The target is MAIP1, the human mitochondrial m-AAA protease-interacting protein 1 (UniProt Q8WWC4).

Target sequence: STEEKPQQHQKTKMIVLGFSNPINWVRTRIKAFLIWAYFDKEFSITEFSEGAKQAFAHVSKLLSQCKFDLLEELVAKEVLHALKEKVTSLPDNHKNALAANIDEIVFTSTGDISIYYDEKGRKFVNILMCFWYLTSANIPSETLRGASVFQVKLGNQNVETKQLLSASYEFQREFTQGVKPDWTIARIEHSKLLE

The site is mostly helical. It presents a hydrophobic strip running from Trp25 and Val26 through Ile30, Phe33 and Leu34 to Tyr38, edged by the basic Arg27, Arg29 and Lys31, with a strand around Ile115 nearby. The binder is a helical minibinder of 104 residues.

Starting binder sequence: SPEKEEWSWKAFEKYRQGELDKALEIFKELVKKYPDHLEALAMMGLLYLEKGDPRKAIEVLETAISMAPEYVFIYKLLGEMLQELGKHEEAEKYRQKAERLRNE

Structure prediction before any mutation:
Amino acid sequence: STEEKPQQHQKTKMIVLGFSNPINWVRTRIKAFLIWAYFDKEFSITEFSEGAKQAFAHVSKLLSQCKFDLLEELVAKEVLHALKEKVTSLPDNHKNALAANIDEIVFTSTGDISIYYDEKGRKFVNILMCFWYLTSANIPSETLRGASVFQVKLGNQNVETKQLLSASYEFQREFTQGVKPDWTIARIEHSKLLE
Amino acid sequence: SPEKEEWSWKAFEKYRQGELDKALEIFKELVKKYPDHLEALAMMGLLYLEKGDPRKAIEVLETAISMAPEYVFIYKLLGEMLQELGKHEEAEKYRQKAERLRNE
């Protein structure tokens, strides 16, 4: 083995920090199978994850534009209410950093899956999705302490600095008999930008 | 089968309440009556992982692939679990089986 790896170690290490524990991965996949088995024979964790990625790109862009009226059908009412003031008070460069372009989402992972009943016997599933994305927004490094900074080469002459950010969106769906199968975003966190 | 679904939901409710041993006992009885009950076998696998017994979870998942050898995701689960336990050769065999099934 004469393989050399010094040129990749720093960037690869930062990406790996988002990687989940293999046993947690197994637990998550079994829970996804159980959603299919007990709740919805059309459910696929692969299809859900792709849709969640699209939703993240869409919602994060609307948040960055303060278009809260367009989010009322996608985000839980109490979450959206709490977000309006926080997002509106952000500096413009921080608002711009909220938006994730679909082509710049470099890593997506499924976090915890929760299956539960509320006090009225309604059946719910919550799926936490974590997204890592690149942004060109000009955020001071002290605000994003610990964030990774990448230089992206645009052709041979241009270098663009990009920052790697993460966000966590928790999706919730009610599986009670007779209820339409709609996913709603029940929690939104953008690390360092929205806590 | 309504009876099968009813008992599956009863056992799942015990799991939700944190009564892992009671849930496991019900799923064991379900598997005795319905040996090809993949949902019960998957729940038993999950329960053993929650109890910190990945070796028993592997046993149950191996039973599941004997009942439903076409379900590729179970081979992937076994591969990941065996890799974590340091059983790399066994893990590779399951990963190769999953790959062959996906190409067929």

Initially, the binder's helix 1 sets Trp9 against target Tyr38 and Phe39, and Phe12 against target Ile115. Helix 3 covers the middle of the strip, while helix 5 reaches its Trp25 end. All complexes here are modeled, and the binding outcomes drawn from them are predictions rather than measurements. Each round edits the parent, meaning the best binder so far.

## Round 1: positions 16 and 43

Arg16Lys with Met43Leu is predicted to be damaging. Binder Arg16 rests against target Tyr116, whereas the lysine finds no steady partner. Leu43 keeps the methionine's contact with target Leu34 and adds Phe33. The lost contact may outweigh that gain, but the edits cannot be separated, and neither is kept.

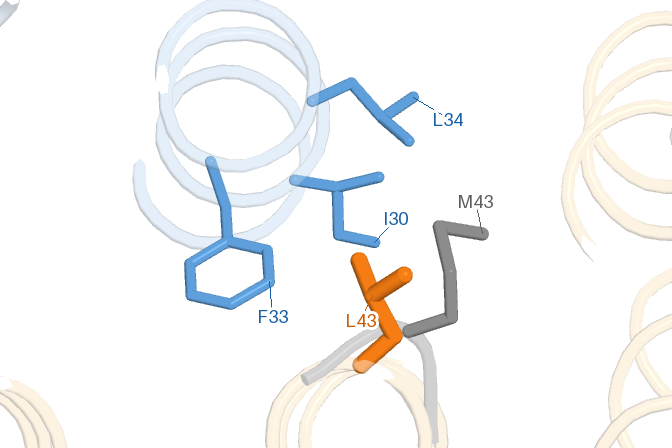
Met43Leu near target Ile30, Phe33 and Leu34, with the old side chain in gray, the new one in orange and target residues in blue. Each close-up shows one of several predicted models, with close polar atoms joined by dashes; the description keeps to bonds found in a majority of the models.

## Round 2: positions 16 and 74

With Arg16Lys and Ile74Met, predicted affinity falls. This time the lysine stays against target Tyr116, and Met74 reaches target Phe33, where the isoleucine has no steady contact. Helix 1 gains interactions, but helix 5 lets go of target Arg29 and Ile23, which may be the cost. The parent stands.

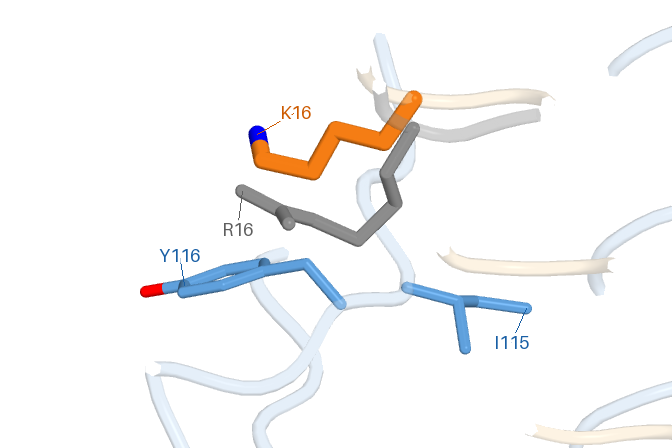
Arg16Lys beside target Ile115 and Tyr116.

## Round 3: positions 16, 43 and 49

Combining Arg16Lys, Met43Leu and Leu49Lys is predicted to be strongly deleterious, and the set is dropped. The binder can no longer be placed reliably. The only difference from round 1 is at position 49, where the leucine touches target Val26, so a charge is probably unwelcome beside that hydrophobic side chain.

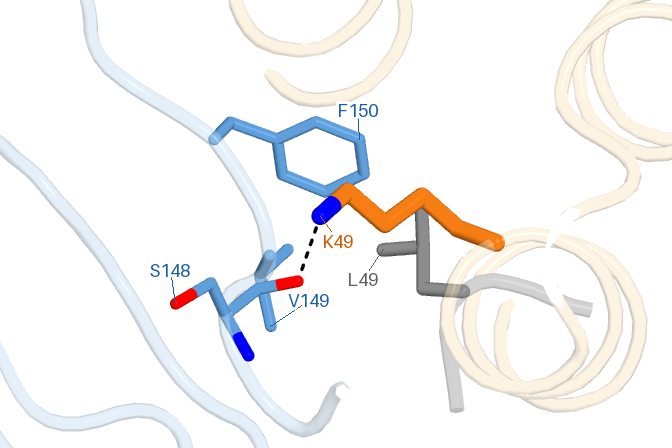
Leu49Lys with target Ser148, Val149 and Phe150, the old binder overlaid on the new pose.

## Round 4: positions 16 and 42

Arg16Lys paired with Ala42Val lowers predicted affinity. The lysine trades target Tyr116 for Ile115, hydrogen bonding to its backbone, and Val42 adds target Ile30 to the alanine's contact with Phe33. These look like gains, so the contacts do not explain the result. The starting design remains the parent.

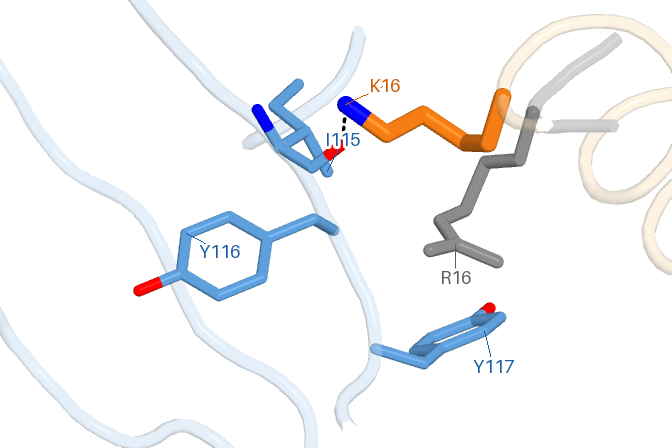
Arg16Lys alongside target Ile115, Tyr116 and Tyr117.

## Round 5: positions 38, 45, 77 and 81

Leu38Tyr, Gly45Trp, Leu77Lys and Met81Phe together are predicted to be severely damaging. No dependable pose emerges. In the parent, Leu38 and Gly45 only graze target Phe33 and Ile30, respectively, while Leu77 lies against target Val26, Arg29 and Ile30, and Met81 also meets Val26. Added bulk or a charge on the hydrophobic strip could be responsible. All four edits are discarded.

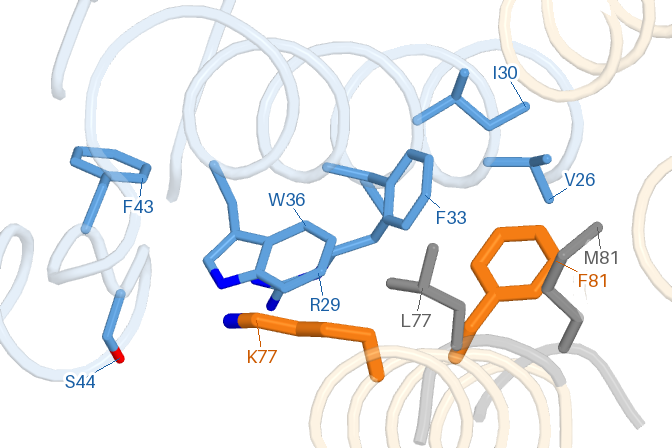
Leu77Lys and Met81Phe with target residues including Val26, Arg29, Ile30 and Phe33.

## Round 6: positions 16, 42, 43, 71 and 77

The set Arg16Glu, Ala42Val, Met43Leu, Tyr71His and Leu77Met is predicted to be advantageous. The pose shifts, and position 16 leaves target Tyr116 to form a salt bridge with target Lys31, a sensible pairing for an acid on this basic edge. Val42 stays on target Phe33, and Leu43 now touches that ring as well as Leu34. His71 settles against target Trp36, which the tyrosine only brushes. Met77 retains target Arg29 but gives up Val26 and Ile30.

Helix 1 also gains contacts with target Lys31, Leu34 and Tyr38. The benefit may lie in this new seating, although no single edit can claim it. All five enter the new parent.

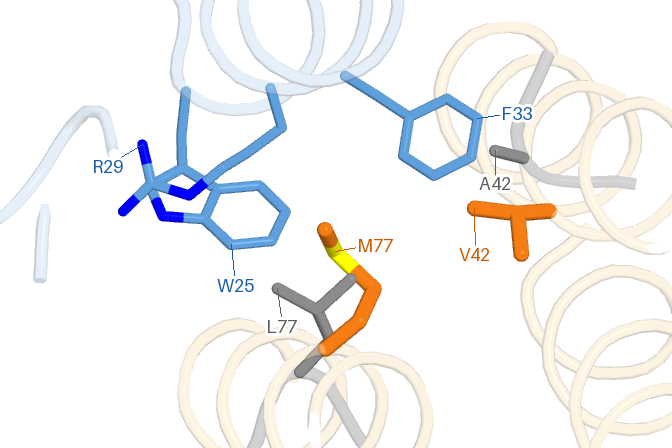
Leu77Met and Ala42Val near target Trp25, Arg29 and Phe33.

## Round 7: position 43

On its own, Leu43Tyr is predicted to be deleterious. The leucine spans target Phe33 and Leu34, but the tyrosine holds only Leu34. The binder moves, with its Trp9 and Phe12 exchanging target Leu34 and Lys31 for Tyr117, Lys123 and Ile115. A large ring with a polar tip probably fits this central spot less well than an aliphatic chain. Leu43 stays.

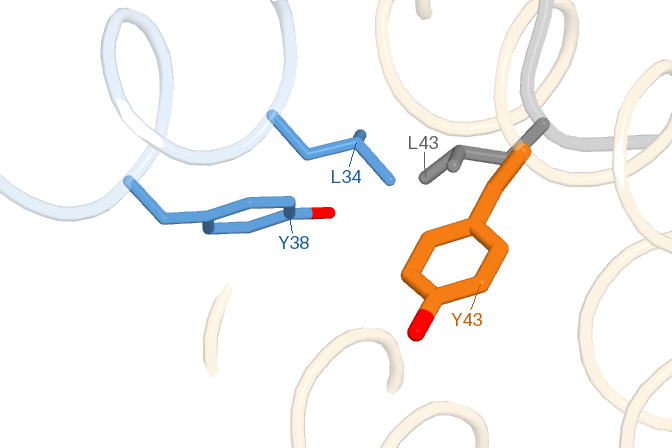
Leu43Tyr beside target Leu34 and Tyr38.

## Round 8: positions 16, 42 and 84

With Glu16Gln, Val42Ala and Glu84Gln, predicted affinity rises. Gln16 loses the salt bridge to target Lys31 and has no lasting partner, so that bridge appears dispensable. Ala42 still meets target Phe33, and Gln84 still meets target Trp25. Elsewhere, binder Phe12 picks up target Ile115, and Met77 moves from target Arg29 to Phe33. A neutral amide may suit the tryptophan better than a carboxylate, but the contacts offer no clear explanation. All three edits carry forward.

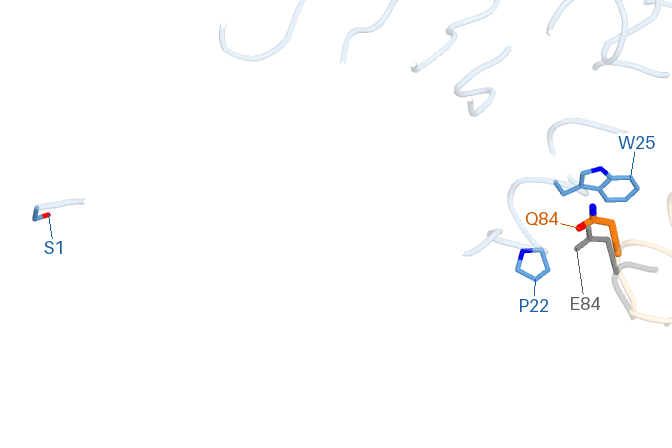
Glu84Gln with target Ser1, Pro22 and Trp25.

## Round 9: positions 16, 77 and 84

Gln16Lys, Met77Leu and Gln84Arg bring a large fall in predicted affinity. In the parent, Gln16 is free, Met77 touches target Phe33 and Gln84 touches target Trp25, but the variant's placement is too uncertain for comparison. Adding positive charges near a basic site suggests repulsion, though no edit is isolated. The parent is unchanged.

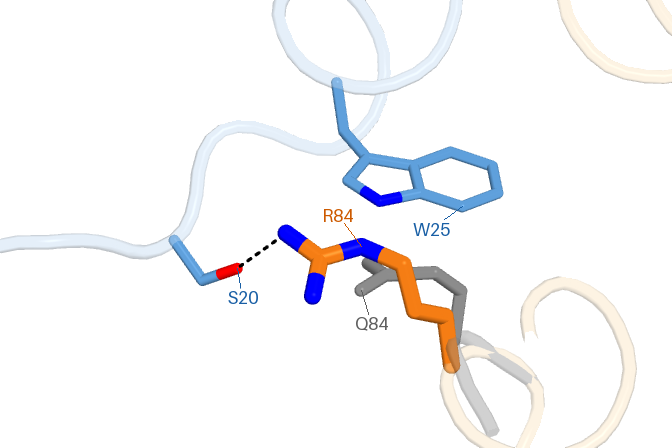
Gln84Arg with target Ser20 and Trp25.

## Round 10: positions 42 and 80

Ala42Tyr plus Glu80Leu is predicted to be highly damaging, and neither is retained. The model yields no convincing complex. A tyrosine may crowd target Phe33, which the small alanine already touches. Meanwhile, binder Glu80 lies against target Trp25 and forms a salt bridge with Arg29, a charge pair that leucine cannot make. Either edit could account for the loss.

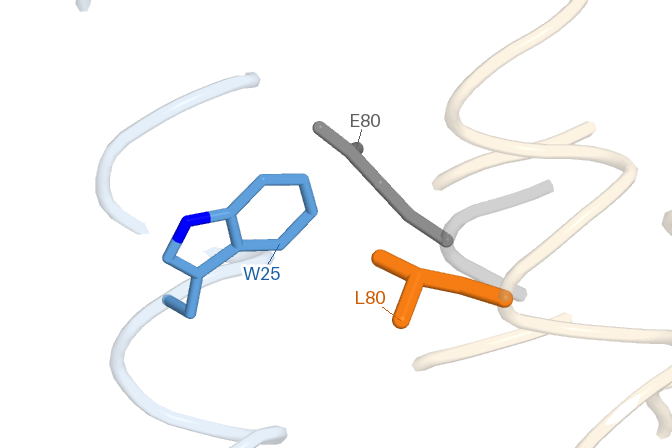
Glu80Leu with target Trp25.

## Round 11: positions 16, 77 and 84

Together, Gln16Glu, Met77Leu and Gln84Glu are predicted to be strongly deleterious. Glu16 restores the salt bridge to target Lys31, Leu77 swaps target Phe33 for Val26 and Ile30, and position 84 moves from target Trp25 to Pro22. As the pose shifts, binder Ser8 leaves target Tyr38, Tyr15 leaves target Ile30, and Glu39 loses its salt bridge to target Lys41. Those losses may outweigh the new contacts. The round 8 design remains the parent.

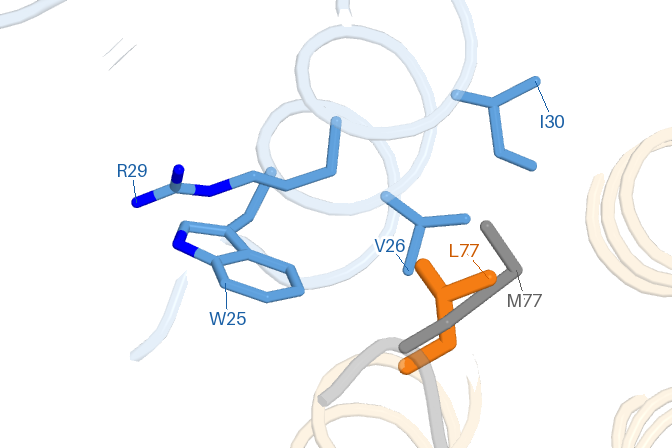
Met77Leu among target Trp25, Val26, Arg29 and Ile30.

## Round 12: positions 12 and 80

After Phe12Val and Glu80Ala, predicted affinity falls steeply. There is no trustworthy pose, but the parent shows what is removed. Its Phe12 spans target Lys31, Leu34 and Ile115, a reach that valine probably lacks, and alanine cannot replace Glu80 opposite target Arg29. Their separate costs are unknown, and both edits are dropped.

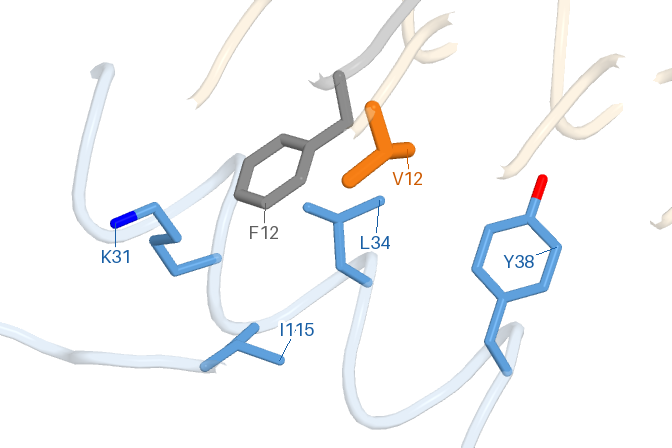
Phe12Val with target Lys31, Leu34, Tyr38 and Ile115.

## Round 13: positions 47, 49 and 77

Leu47Phe, Leu49Met and Met77Leu are jointly predicted to be beneficial. Phe47 makes full contact with target Ile30, which the leucine scarcely reaches. Met49 preserves the hydrophobic contact with target Val26, and position 77 moves from target Phe33 to Arg29. Binder Leu46 also gains target Trp25 and Phe33, and Trp9 regains target Leu34.

Fuller coverage of the strip is a plausible reason. Met77Leu also appears in rounds 9 and 11, so its own contribution is unclear. This variant becomes the parent.

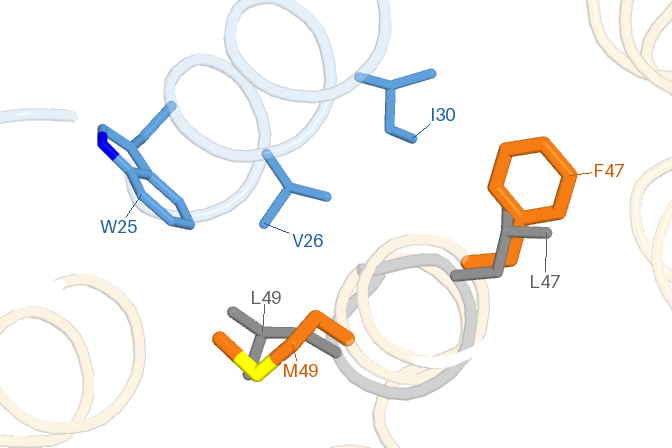
Leu49Met and Leu47Phe near target Trp25, Val26 and Ile30.

## Round 14: position 73

The single edit Phe73Leu is predicted to be severely damaging. The leucine touches target Phe33 and Trp36 just as the phenylalanine does, but binder Trp9 loses target Leu34 and Tyr38, and Leu46 loses target Trp25. A broad ring among the target's aromatic side chains may help seat the whole binder. Phe73 is retained.

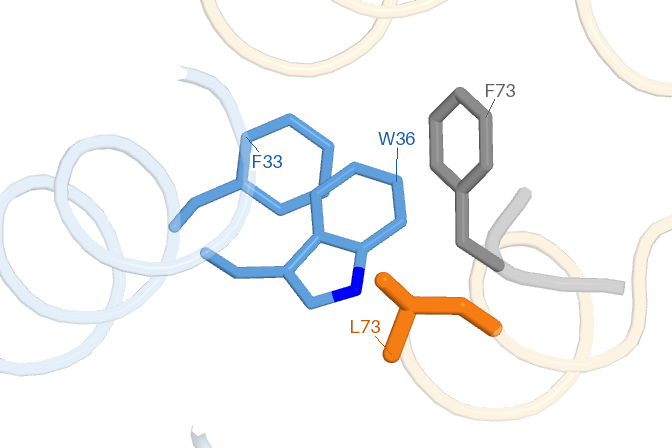
Phe73Leu against target Phe33 and Trp36.

## The resulting design

The best design comes from round 13, with predicted affinity far above the start and an interface modeled with moderate confidence. Its net edits are Arg16Gln, Met43Leu, Leu47Phe, Leu49Met, Tyr71His and Glu84Gln.

Final binder sequence: SPEKEEWSWKAFEKYQQGELDKALEIFKELVKKYPDHLEALALMGLFYMEKGDPRKAIEVLETAISMAPEHVFIYKLLGEMLQQLGKHEEAEKYRQKAERLRNE

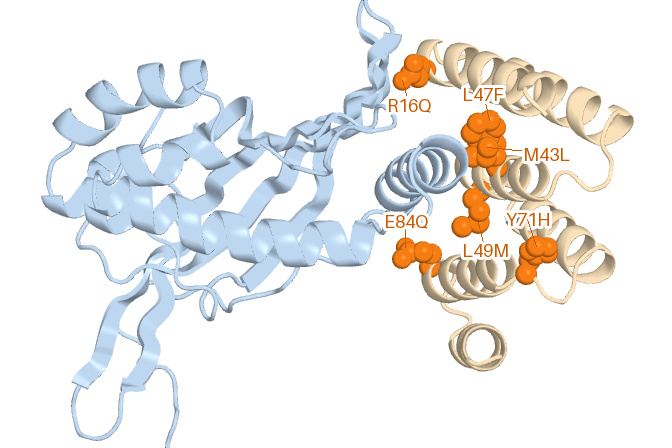
The whole final complex, with the target in pale blue, the binder in pale orange and side chains that differ from the start as orange spheres.

## What this target wants

The predictions favor broad hydrophobic coverage of the target's helical strip. Single edits give the clearest evidence: aromatic Phe73 against target Phe33 and Trp36, and aliphatic Leu43 against target Phe33 and Leu34. Contacts and grouped edits also support large rings at binder positions 9 and 12 around target Leu34 and Ile115, Leu46 and Phe47 over target Ile30, a nonpolar residue at 49 and a small one at 42.

Along the edges, the favored binder pairs Glu39, Glu50 and Glu80 with target Lys41, Arg27 and Arg29, respectively, and has neutral glutamines at 16 and 84. The predictions argue against leucine at 73 and tyrosine at 43. Less certainly, because the edits come in groups, they disfavor introducing lysine at 16, 49 or 77, arginine at 84 or a bulky ring at 42, as well as shrinking Phe12 or removing the acid at 80.